# Substitutions in an antibody Fv modelled against an actinomycete response regulator

The most distinctive residue of this site was an arginine, the first of an adjacent pair on a target helix. It gave the surface a strong positive charge beside a glutamate and a patch of small and greasy side chains. The target was a response regulator transcription factor from Actinomycetes, possibly one domain of it. The binder was an antibody Fv, with heavy chain HC and light chain LC.

Target sequence: MGAGRRVIDPELAMSAWEIGDNPLTRREVEVLGLVAAGAETGQIATATNLSVGTVRNYLTTIVNKLGARNRIDALRTARENGWL

Starting design: VH: EVQLVESGPALVKPTQTLTLTCSFSGFSLSTSLVRVSWIRQPPGKALEWLALIIVFENGDYITYSSSLKTRLTISKDTSKSQVVLTMTNMDPVDTATYYCARQEYFRGSTGPIFDLWGRGTLVTVSS VL: QPVLTQPPSASGTPGQRVTISCSGSSSNFGDYEVSWYQQVPGTAPKLLIYGNSKRPSGVPDRFSGSKSATSASLAISGLQSEDEADYYCAAPGVSSSFTVVFGGGTKLTVL

Modelled complex:
């Protein structure tokens, strides 16, 4: 789990959660929440009033920040840590 | 012409659950991305935002007023072109006119835009 | 629920310019835009200004708006008797850009 990323041990994540140590920005949480709701990139762009290119950049940043392999893995990681 | 119409009981007893329906006329929830909020206004008082649902082909995104989220549920009924709000444990202080409103997107805008409002429905909560 | 601060009342005579303020925080206004609503007594609110300063079709150009980092302002020039109404600002809430907070409302009286 979390292969190649050194940020989150589950036990450390629980401690960070108690003090609000969320690595995602407000906008990143919103974008990932729309992924969780089943929105495709174009729908996310419309809902957030962002360009499709900007939404793709947000998704890439989120995946990298969480050390995830893809957006589905990022969503799982965020849910497990309560960042969503 | 697109219109929103609120429906629900005019009178609710304390502790009961309120169910309000917002019906779209001249437009379907299934044809495009649609954003609907519920907003209330106690008599003689300010507007208070309650909840938002963003409806997609494959699902929805929902958010609530933080102070009321434990009492609120918003959902869609795509077959009826309706959005439904429930609010549990009603109290006399919840007496208000309840509006549904469409939140629209205009290119270049980054804030709430309620461009279409229902006429509102008055809900009185009394024992 | 958090409320943006508006003066509870404002007044003017026909032909005058009146301004209505809406105060919040940088979380409400920083990168986000404000909208304004006019509510004639007994009716639903109506969108008056969006995107800080833009008017929807049908709103006269005597209505204008502006925004700073922590506040917004609605101006009505050439005041007319039909402008007598309640005015509300709206902005994103602190927790998410999808949440909304309204101002407390300003009752405008045309003398």
């Amino acid at each position: 789990m979390g292969a190649g990323r050194r940020v989150i041990d589950p036990e450390l994540a629980m401690s960070a959660w108690e003090i609000g140590d969320n690595p995602l920005t407000r906008r990143e949480v919103e974008v990932l929440g729309l992924v969780a709701a089943g929105a495709e990139t174009g729908q996310i762009a419309t809902a957030t009033n962002l360009s499709v290119g900007t939404v793709r950049n947000y998704l890439t940043t989120i995946v990298n920040k969480l050390g995830a392999r893809n957006r589905i893995d990022a969503l799982r990681t965020a849910r497990e840590n309560g960042w969503l | 012409e697109v219109q929103l119409v609120e429906s629900g009981p005019a009178l609710v007893k304390p502790t009961q659950t309120l169910t309000l329906t917002c019906s779209f006329s001249g437009f379907s929830l299934s044809t495009s991305l649609v954003r609907v909020s519920w907003i209330r206004q106690p008599p003689g008082k300010a507007l208070e935002w309650l909840a938002l649902i963003i409806v997609f082909e494959n699902g929805d995104y929902i958010t609530y007023s933080s102070s009321l989220k434990t009492r609120l549920t918003i959902s869609k009924d795509t077959s009826k072109s309706q959005v439904v709000l429930t609010m549990t444990n009603m109290d006399p202080v919840d007496t208000a006119t309840y509006y549904c409103a469409r939140q629209e997107y205009f290119r270049g805008s980054t804030g709430p835009i309620f461009d279409l409002w229902g006429r509102g429905t008055l809900v009185t909560v009394s024992s | 629920q958090p409320v943006l601060t508006q003066p509870p009342s404002a007044s003017g005579t026909p032909g005058q310019r009146v301004t209505i303020s809406c105060s919040g925080s940088s979380s409400n206004f920083g990168d986000y835009e404000v909208s304004w609503y006019q509510q004639v007594p007994g009716t639903a609110p109506k969108l008056l200004i969006y995107g800080n300063s833009k008017r929807p079709s049908g709103v006269p150009d005597r209505f204008s708006g502006s925004k700073s980092a922590t506040s917004a302002s609605l101006a009505i020039s050439g005041l007319q008797s039909e402008d007598e109404a309640d005015y509300y600002c709206a902005a994103p809430g602190v927790s998410s850009s999808f949440t909304v907070v309204f101002g407390g409302g300003t009752k405008l009286t045309v003398l």

Residues are numbered sequentially along each chain shown. Structures and effects alike were computed by a prediction model, not measured, and may not reflect real binding.

In the starting model, the arginine, target R26, met the LC: Y32 packed against it, and the backbones of G93 and V94 hydrogen-bonded to it. LC F98 lay against target E30, L34 and A47. HC Y61 covered G33, L34 and A37, while HC Y105 reached N49 in a loop. Each mutant below was compared with the running best, which was at first this design.

## HC G59D with HC Y105W

The mutant joining G59D in CDR-H2 to Y105W in CDR-H3 was predicted to be strongly harmful. G59 had only grazed target A37, whereas Y105 had both packed against N49 and hydrogen-bonded to it. The model could not place the mutant reliably, so its new contacts are unknown. Tryptophan's greater bulk may have suited the N49 contact poorly, but the two substitutions were not separated. The starting design remained the running best.

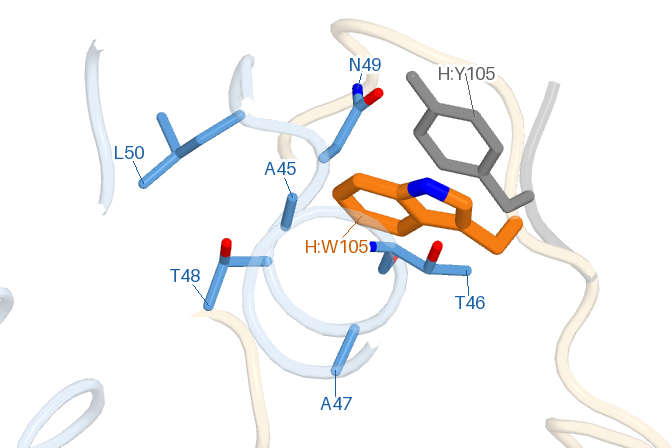
HC Y105W near target T46, T48 and N49, with the old side chain in gray, the new one in orange and target residues in blue. Here and below, any dashes link polar atoms that lie close in one sampled model; the discussion ignores those that don't recur across predictions.

## HC Y61H with LC S27Y

Y61H in CDR-H2 and S27Y in CDR-L1 were expected, together, to hurt badly. Y61 had packed on target G33, L34 and A37; S27 had made slight contact with R26. Again no dependable placement emerged. Histidine is smaller and more polar than tyrosine, which possibly weakened the cover over L34 and A37, although S27Y may have contributed. Neither substitution was kept.

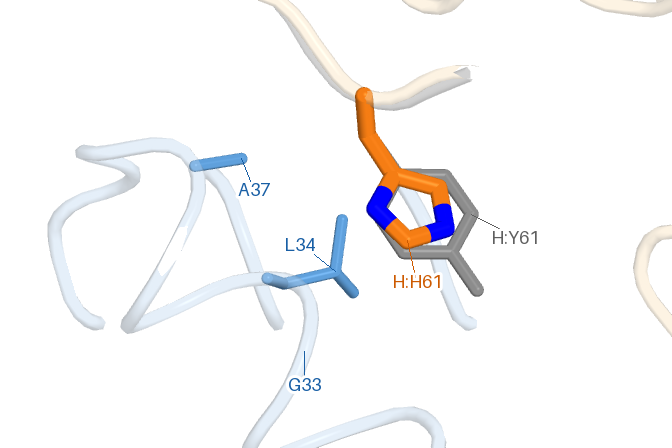
HC Y61H beside target G33, L34 and A37.

## LC S27N with LC S97Y and LC F98L

For the mutant combining S27N in CDR-L1 with S97Y and F98L in CDR-L3, the predicted effect was strongly negative. S97 had hydrogen-bonded to target R27 and E30, also reaching E30 through its backbone, and F98 had packed on E30, L34 and A47. The mutant's pose was too uncertain to show what replaced these contacts. A likely factor was the loss of a small polar side chain at 97 and an aromatic ring at 98, though their shares cannot be told apart. The running best was unchanged.

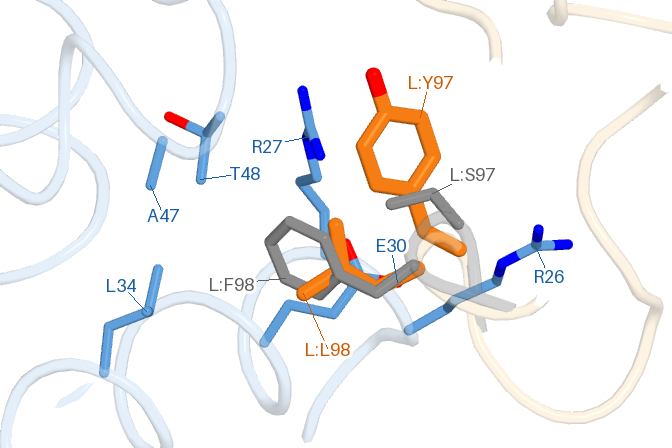
LC S97Y and LC F98L near target R27, E30, L34 and A47.

## LC F98Y

F98Y, a lone substitution in CDR-L3, was predicted to be strongly harmful. The phenylalanine had rested against target E30, L34 and A47. Tyrosine keeps the ring but adds a hydroxyl, and that added polarity probably fitted poorly beside L34 and A47. The model gave no trustworthy pose in which to check this. F98 was retained.

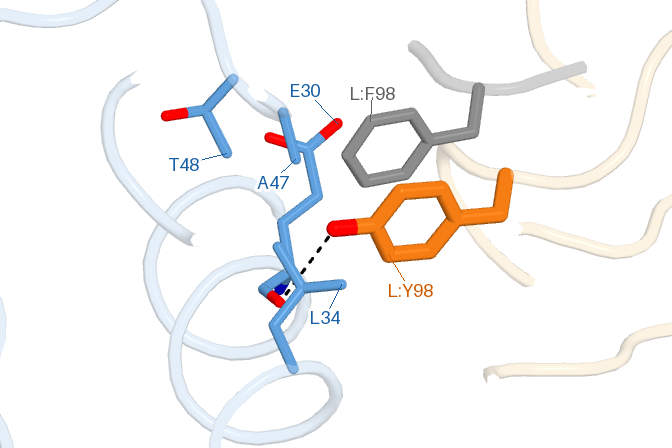
LC F98Y beside target E30, L34 and A47.

## LC Y32D

Y32D in CDR-L1 was predicted to be helpful, by a plain margin. Y32 had packed on target R26; D32 formed a salt bridge with it instead. Opposite charges offer a simple explanation for the gain. It came despite the loss of the V94 backbone hydrogen bond to R26 and the S97 hydrogen bond to R27. HC F56 also gained packing on A37, and LC N28 on R26. This mutant became the running best, carrying D32 forward.

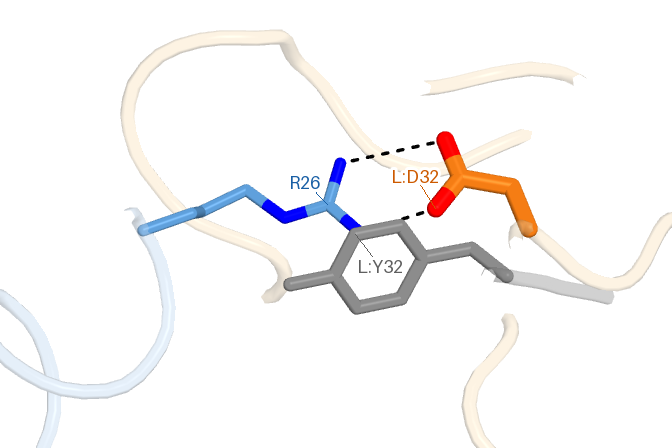
LC Y32D facing target R26.

## HC S109E with LC S96H

Placing S109E in CDR-H3 and S96H in CDR-L3 on the new background was expected to hurt. S109 had touched target N49 only lightly, and E109 had no lasting contact. S96 had brushed R26 and E30, while H96 packed on V29. HC N58 gained a hydrogen bond to Q43, but LC F98 lost its packing on A47, which may have cost more than the new contacts returned. Both substitutions were dropped.

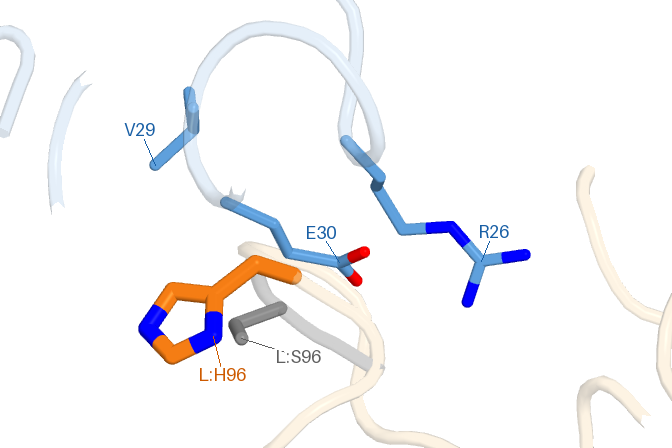
LC S96H near target R26, V29 and E30.

## HC Y61R with LC N28S

With Y61R in CDR-H2 and N28S in CDR-L1, the predicted effect was strongly negative. Y61 had packed on target G33, L34 and A37, and N28 on R26. No reliable pose was found for the mutant. Arginine would put a positive charge where tyrosine had covered L34 and A37, a plausible source of trouble, but N28S was present too. The running best stayed as it was.

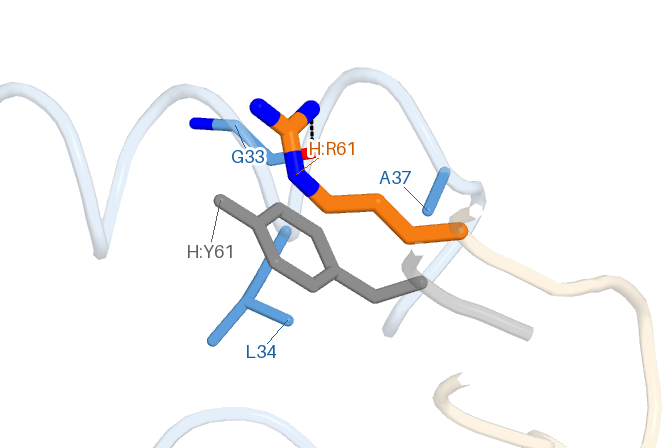
HC Y61R near target G33, L34 and A37.

## HC G108F with LC S96V

G108F in CDR-H3, paired with S96V in CDR-L3, was predicted to be harmful. Despite its much larger side chain, F108 touched target N49 no more firmly than G108 had. V96 lost the light contact S96 had made with R26 and E30. Elsewhere, LC P92 now packed on R26 and S97 on E30, but N28 lost its packing on R26, as did the backbones of G93 and S97 their hydrogen bonds to R26 and E30. Those losses probably outweighed the gains. Neither substitution was carried forward.

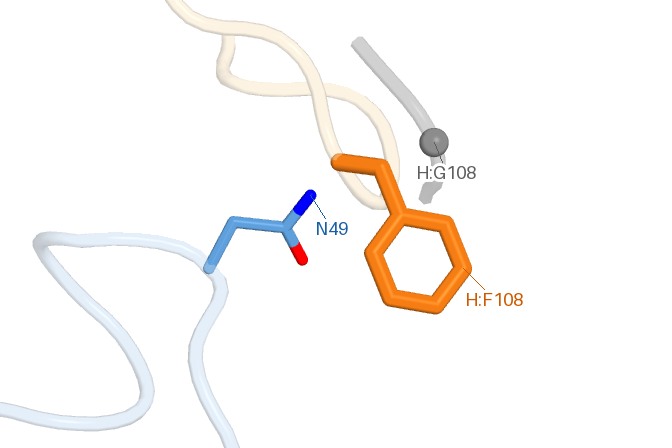
HC G108F near target N49.

## HC R107P with HC S109E and LC N28L

The mutant with R107P and S109E in CDR-H3 and N28L in CDR-L1 was predicted to be helpful. R107 had only skimmed target N49, and P107 did not hold even that contact. E109 now hydrogen-bonded to N49 through its backbone, a contact absent when S109E was paired with S96H. L28 gave up N28's packing on R26, while LC S97 regained a hydrogen bond to R27 and F98 added packing on T48. The firmer hold on N49 may have helped, but no single substitution can be credited. All three joined D32 in the running best.

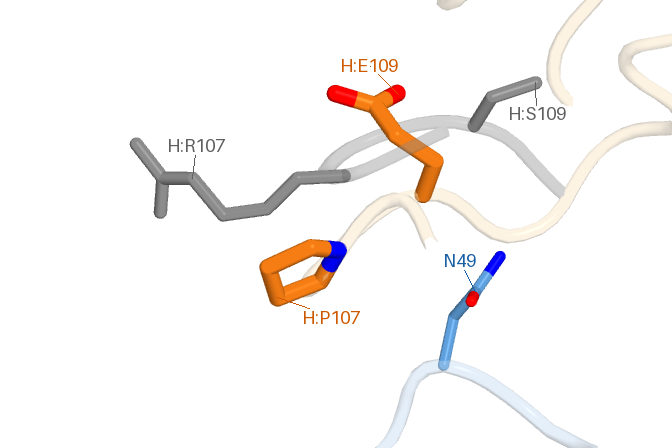
HC R107P and HC S109E near target N49.

## LC S96H

Tested alone on this background, S96H in CDR-L3 was expected to hurt severely. S96 had made slight contact with target R26 and E30; H96 packed on R26, and LC S97 lost its hydrogen bond to R27. Histidine's bulk may have disturbed the neighbouring S97 contact. S96 was restored.

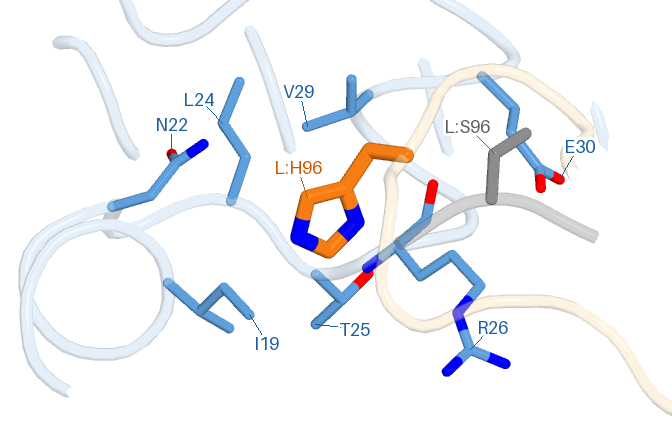
LC S96H near target R26, V29 and E30.

## HC P112T with LC S96H

When P112T in CDR-H3 accompanied S96H in CDR-L3, the predicted effect was positive. Neither P112 nor T112 held any steady contact with the target. H96 now packed on V29 rather than R26, and HC Y105 gained a hydrogen bond to R27, while HC L33 lost its packing on Q43 and LC S97 its hydrogen bond to R27. Since S96H alone had fared far worse, the benefit depended on T112 being present, but the contacts do not show how T112 exerted it. Both substitutions entered the running best.

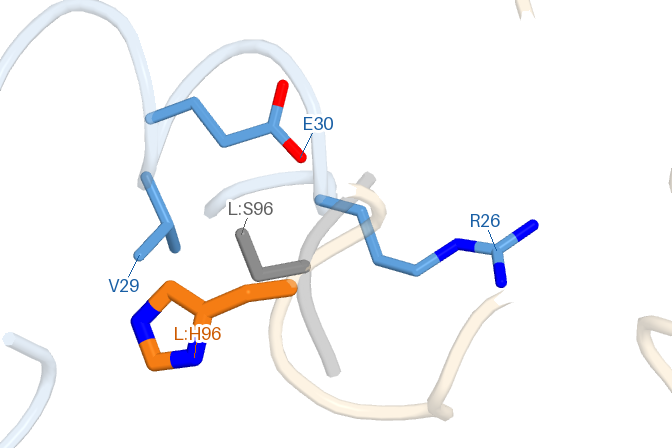
LC S96H near target R26, V29 and E30, in the mutant that also carries HC P112T.

## LC D32S with LC G93Q and LC S97K

D32S in CDR-L1, together with G93Q and S97K in CDR-L3, was predicted to be strongly harmful. D32's salt bridge with target R26 disappeared, as did the G93 backbone hydrogen bond to the same residue. S97 had bonded to E30 through both side chain and backbone; K97 scarcely met it. HC Y105 also lost its hydrogen bond to R27. Serine carries no charge to pair with R26, which fits the result without isolating its cause. D32, G93 and S97 were kept.

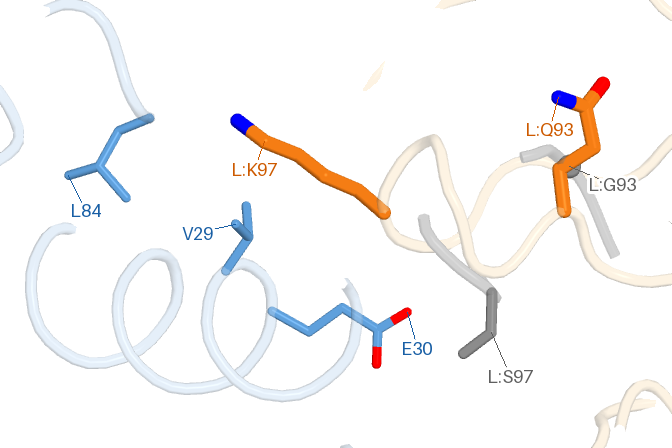
LC G93Q and LC S97K near target V29 and E30.

## HC F56I with HC E109P

Together, F56I in CDR-H2 and E109P in CDR-H3 were expected to hurt badly. I56 kept packing on target A39 and Q43 but lost A37 and G38, and P109 lost E109's backbone hydrogen bond to N49. HC R35 no longer hydrogen-bonded to the backbone of T46, and both L33 and R35 left A47. New contacts from Y105 to E30 and N49, and from P107 to N49, did not make up the difference. Isoleucine's smaller, non-aromatic side chain may explain the reduced cover at 56. The running best held.

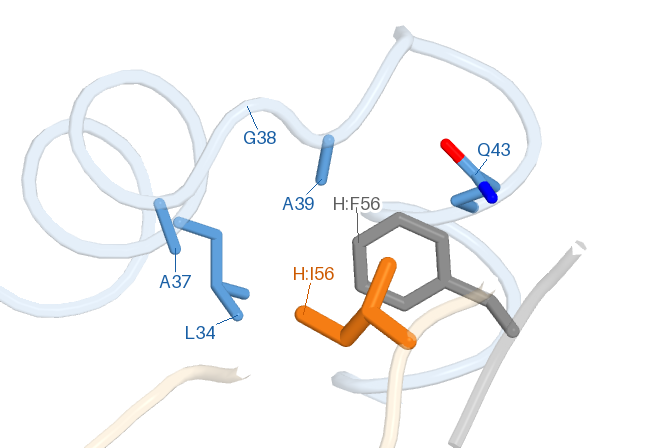
HC F56I near target A37, G38, A39 and Q43.

## LC P92I with LC S97M

P92I and S97M, both in CDR-L3, made a mutant predicted to be harmful, though less severely than the last. I92 touched target R26 as lightly as P92 had. M97 packed on R26, R27 and E30 and kept the backbone hydrogen bond to E30, but lost the side-chain one. HC T110 gained a backbone hydrogen bond to R27, while LC F98 lost its packing on L34. Replacing a polar side chain with a greasy one beside charged residues was perhaps unfavourable. Neither substitution was adopted.

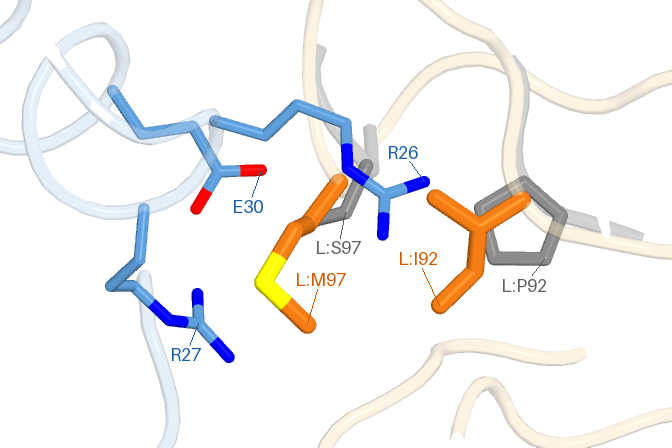
LC P92I and LC S97M near target R26, R27 and E30.

## HC Y61R

Y61R, now the only substitution, was predicted to be strongly harmful. Y61 had packed on target G33, L34 and A37, and the model again found no reliable pose for R61. A charged side chain was probably a poor replacement beside L34 and A37. Here no companion substitution could account for the loss. Y61 was retained.

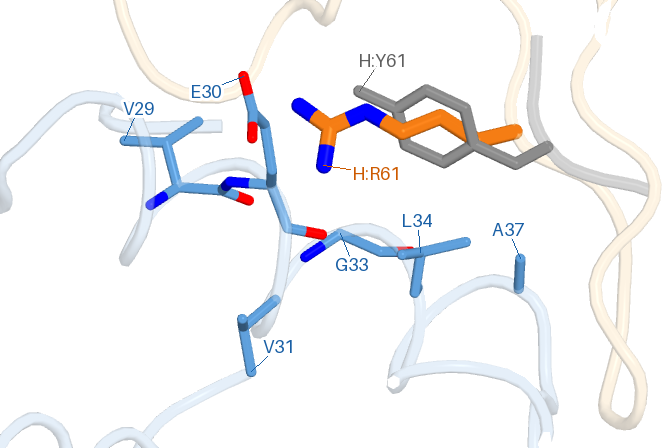
HC Y61R near target G33, L34 and A37.

## The best design

The overall best was the mutant that introduced HC P112T and LC S96H. Relative to the start it carried HC R107P, S109E and P112T, and LC N28L, Y32D and S96H. It was predicted to be far better than the starting design, with a confidently modelled interface.

Final design: VH: EVQLVESGPALVKPTQTLTLTCSFSGFSLSTSLVRVSWIRQPPGKALEWLALIIVFENGDYITYSSSLKTRLTISKDTSKSQVVLTMTNMDPVDTATYYCARQEYFPGETGTIFDLWGRGTLVTVSS VL: QPVLTQPPSASGTPGQRVTISCSGSSSLFGDDEVSWYQQVPGTAPKLLIYGNSKRPSGVPDRFSGSKSATSASLAISGLQSEDEADYYCAAPGVSHSFTVVFGGGTKLTVL

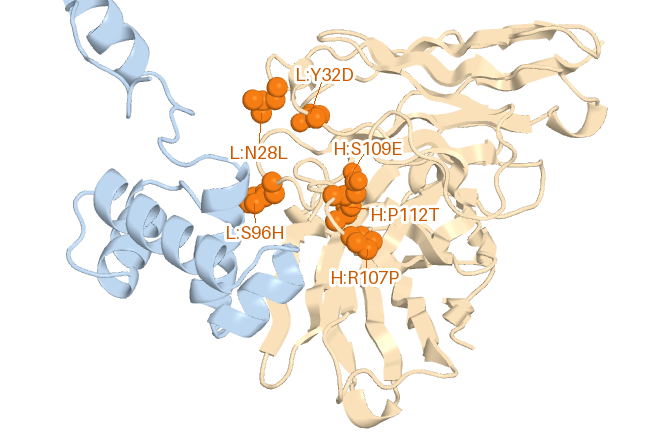
The whole final complex, with the target in pale blue, the binder in pale orange and the side chains that differ from the start as orange spheres.

## What this target wants from a binder

The predictions favor an acidic side chain at LC 32, where aspartate met target R26. Its replacement by serine coincided with a severe loss, though other substitutions came with it. Next to it, the LC G93 backbone also held R26.

They favor aromatic side chains over the greasy and small residues. LC F98 covered L34 and A47, and even the added hydroxyl of tyrosine was expected to hurt. HC Y61 covered G33, L34 and A37; arginine alone was strongly harmful there, and histidine fared no better in company. HC F56, lying over A37 to A39 and Q43, is best left aromatic, though isoleucine was tested only alongside E109P.

At LC 97, a small polar side chain suited E30. Tyrosine, lysine and methionine all appeared in harmful mutants, but never alone. HC Y105 is worth keeping for its contacts with R27, T48 and N49, with the same caution about its paired test.

Two positions depended on context. HC E109 accompanied both a loss and a gain, and LC H96 was expected to help only with HC T112. The predictions therefore favor testing such substitutions in combination, while avoiding charge against the L34 and A37 patch and the loss of the acid facing R26.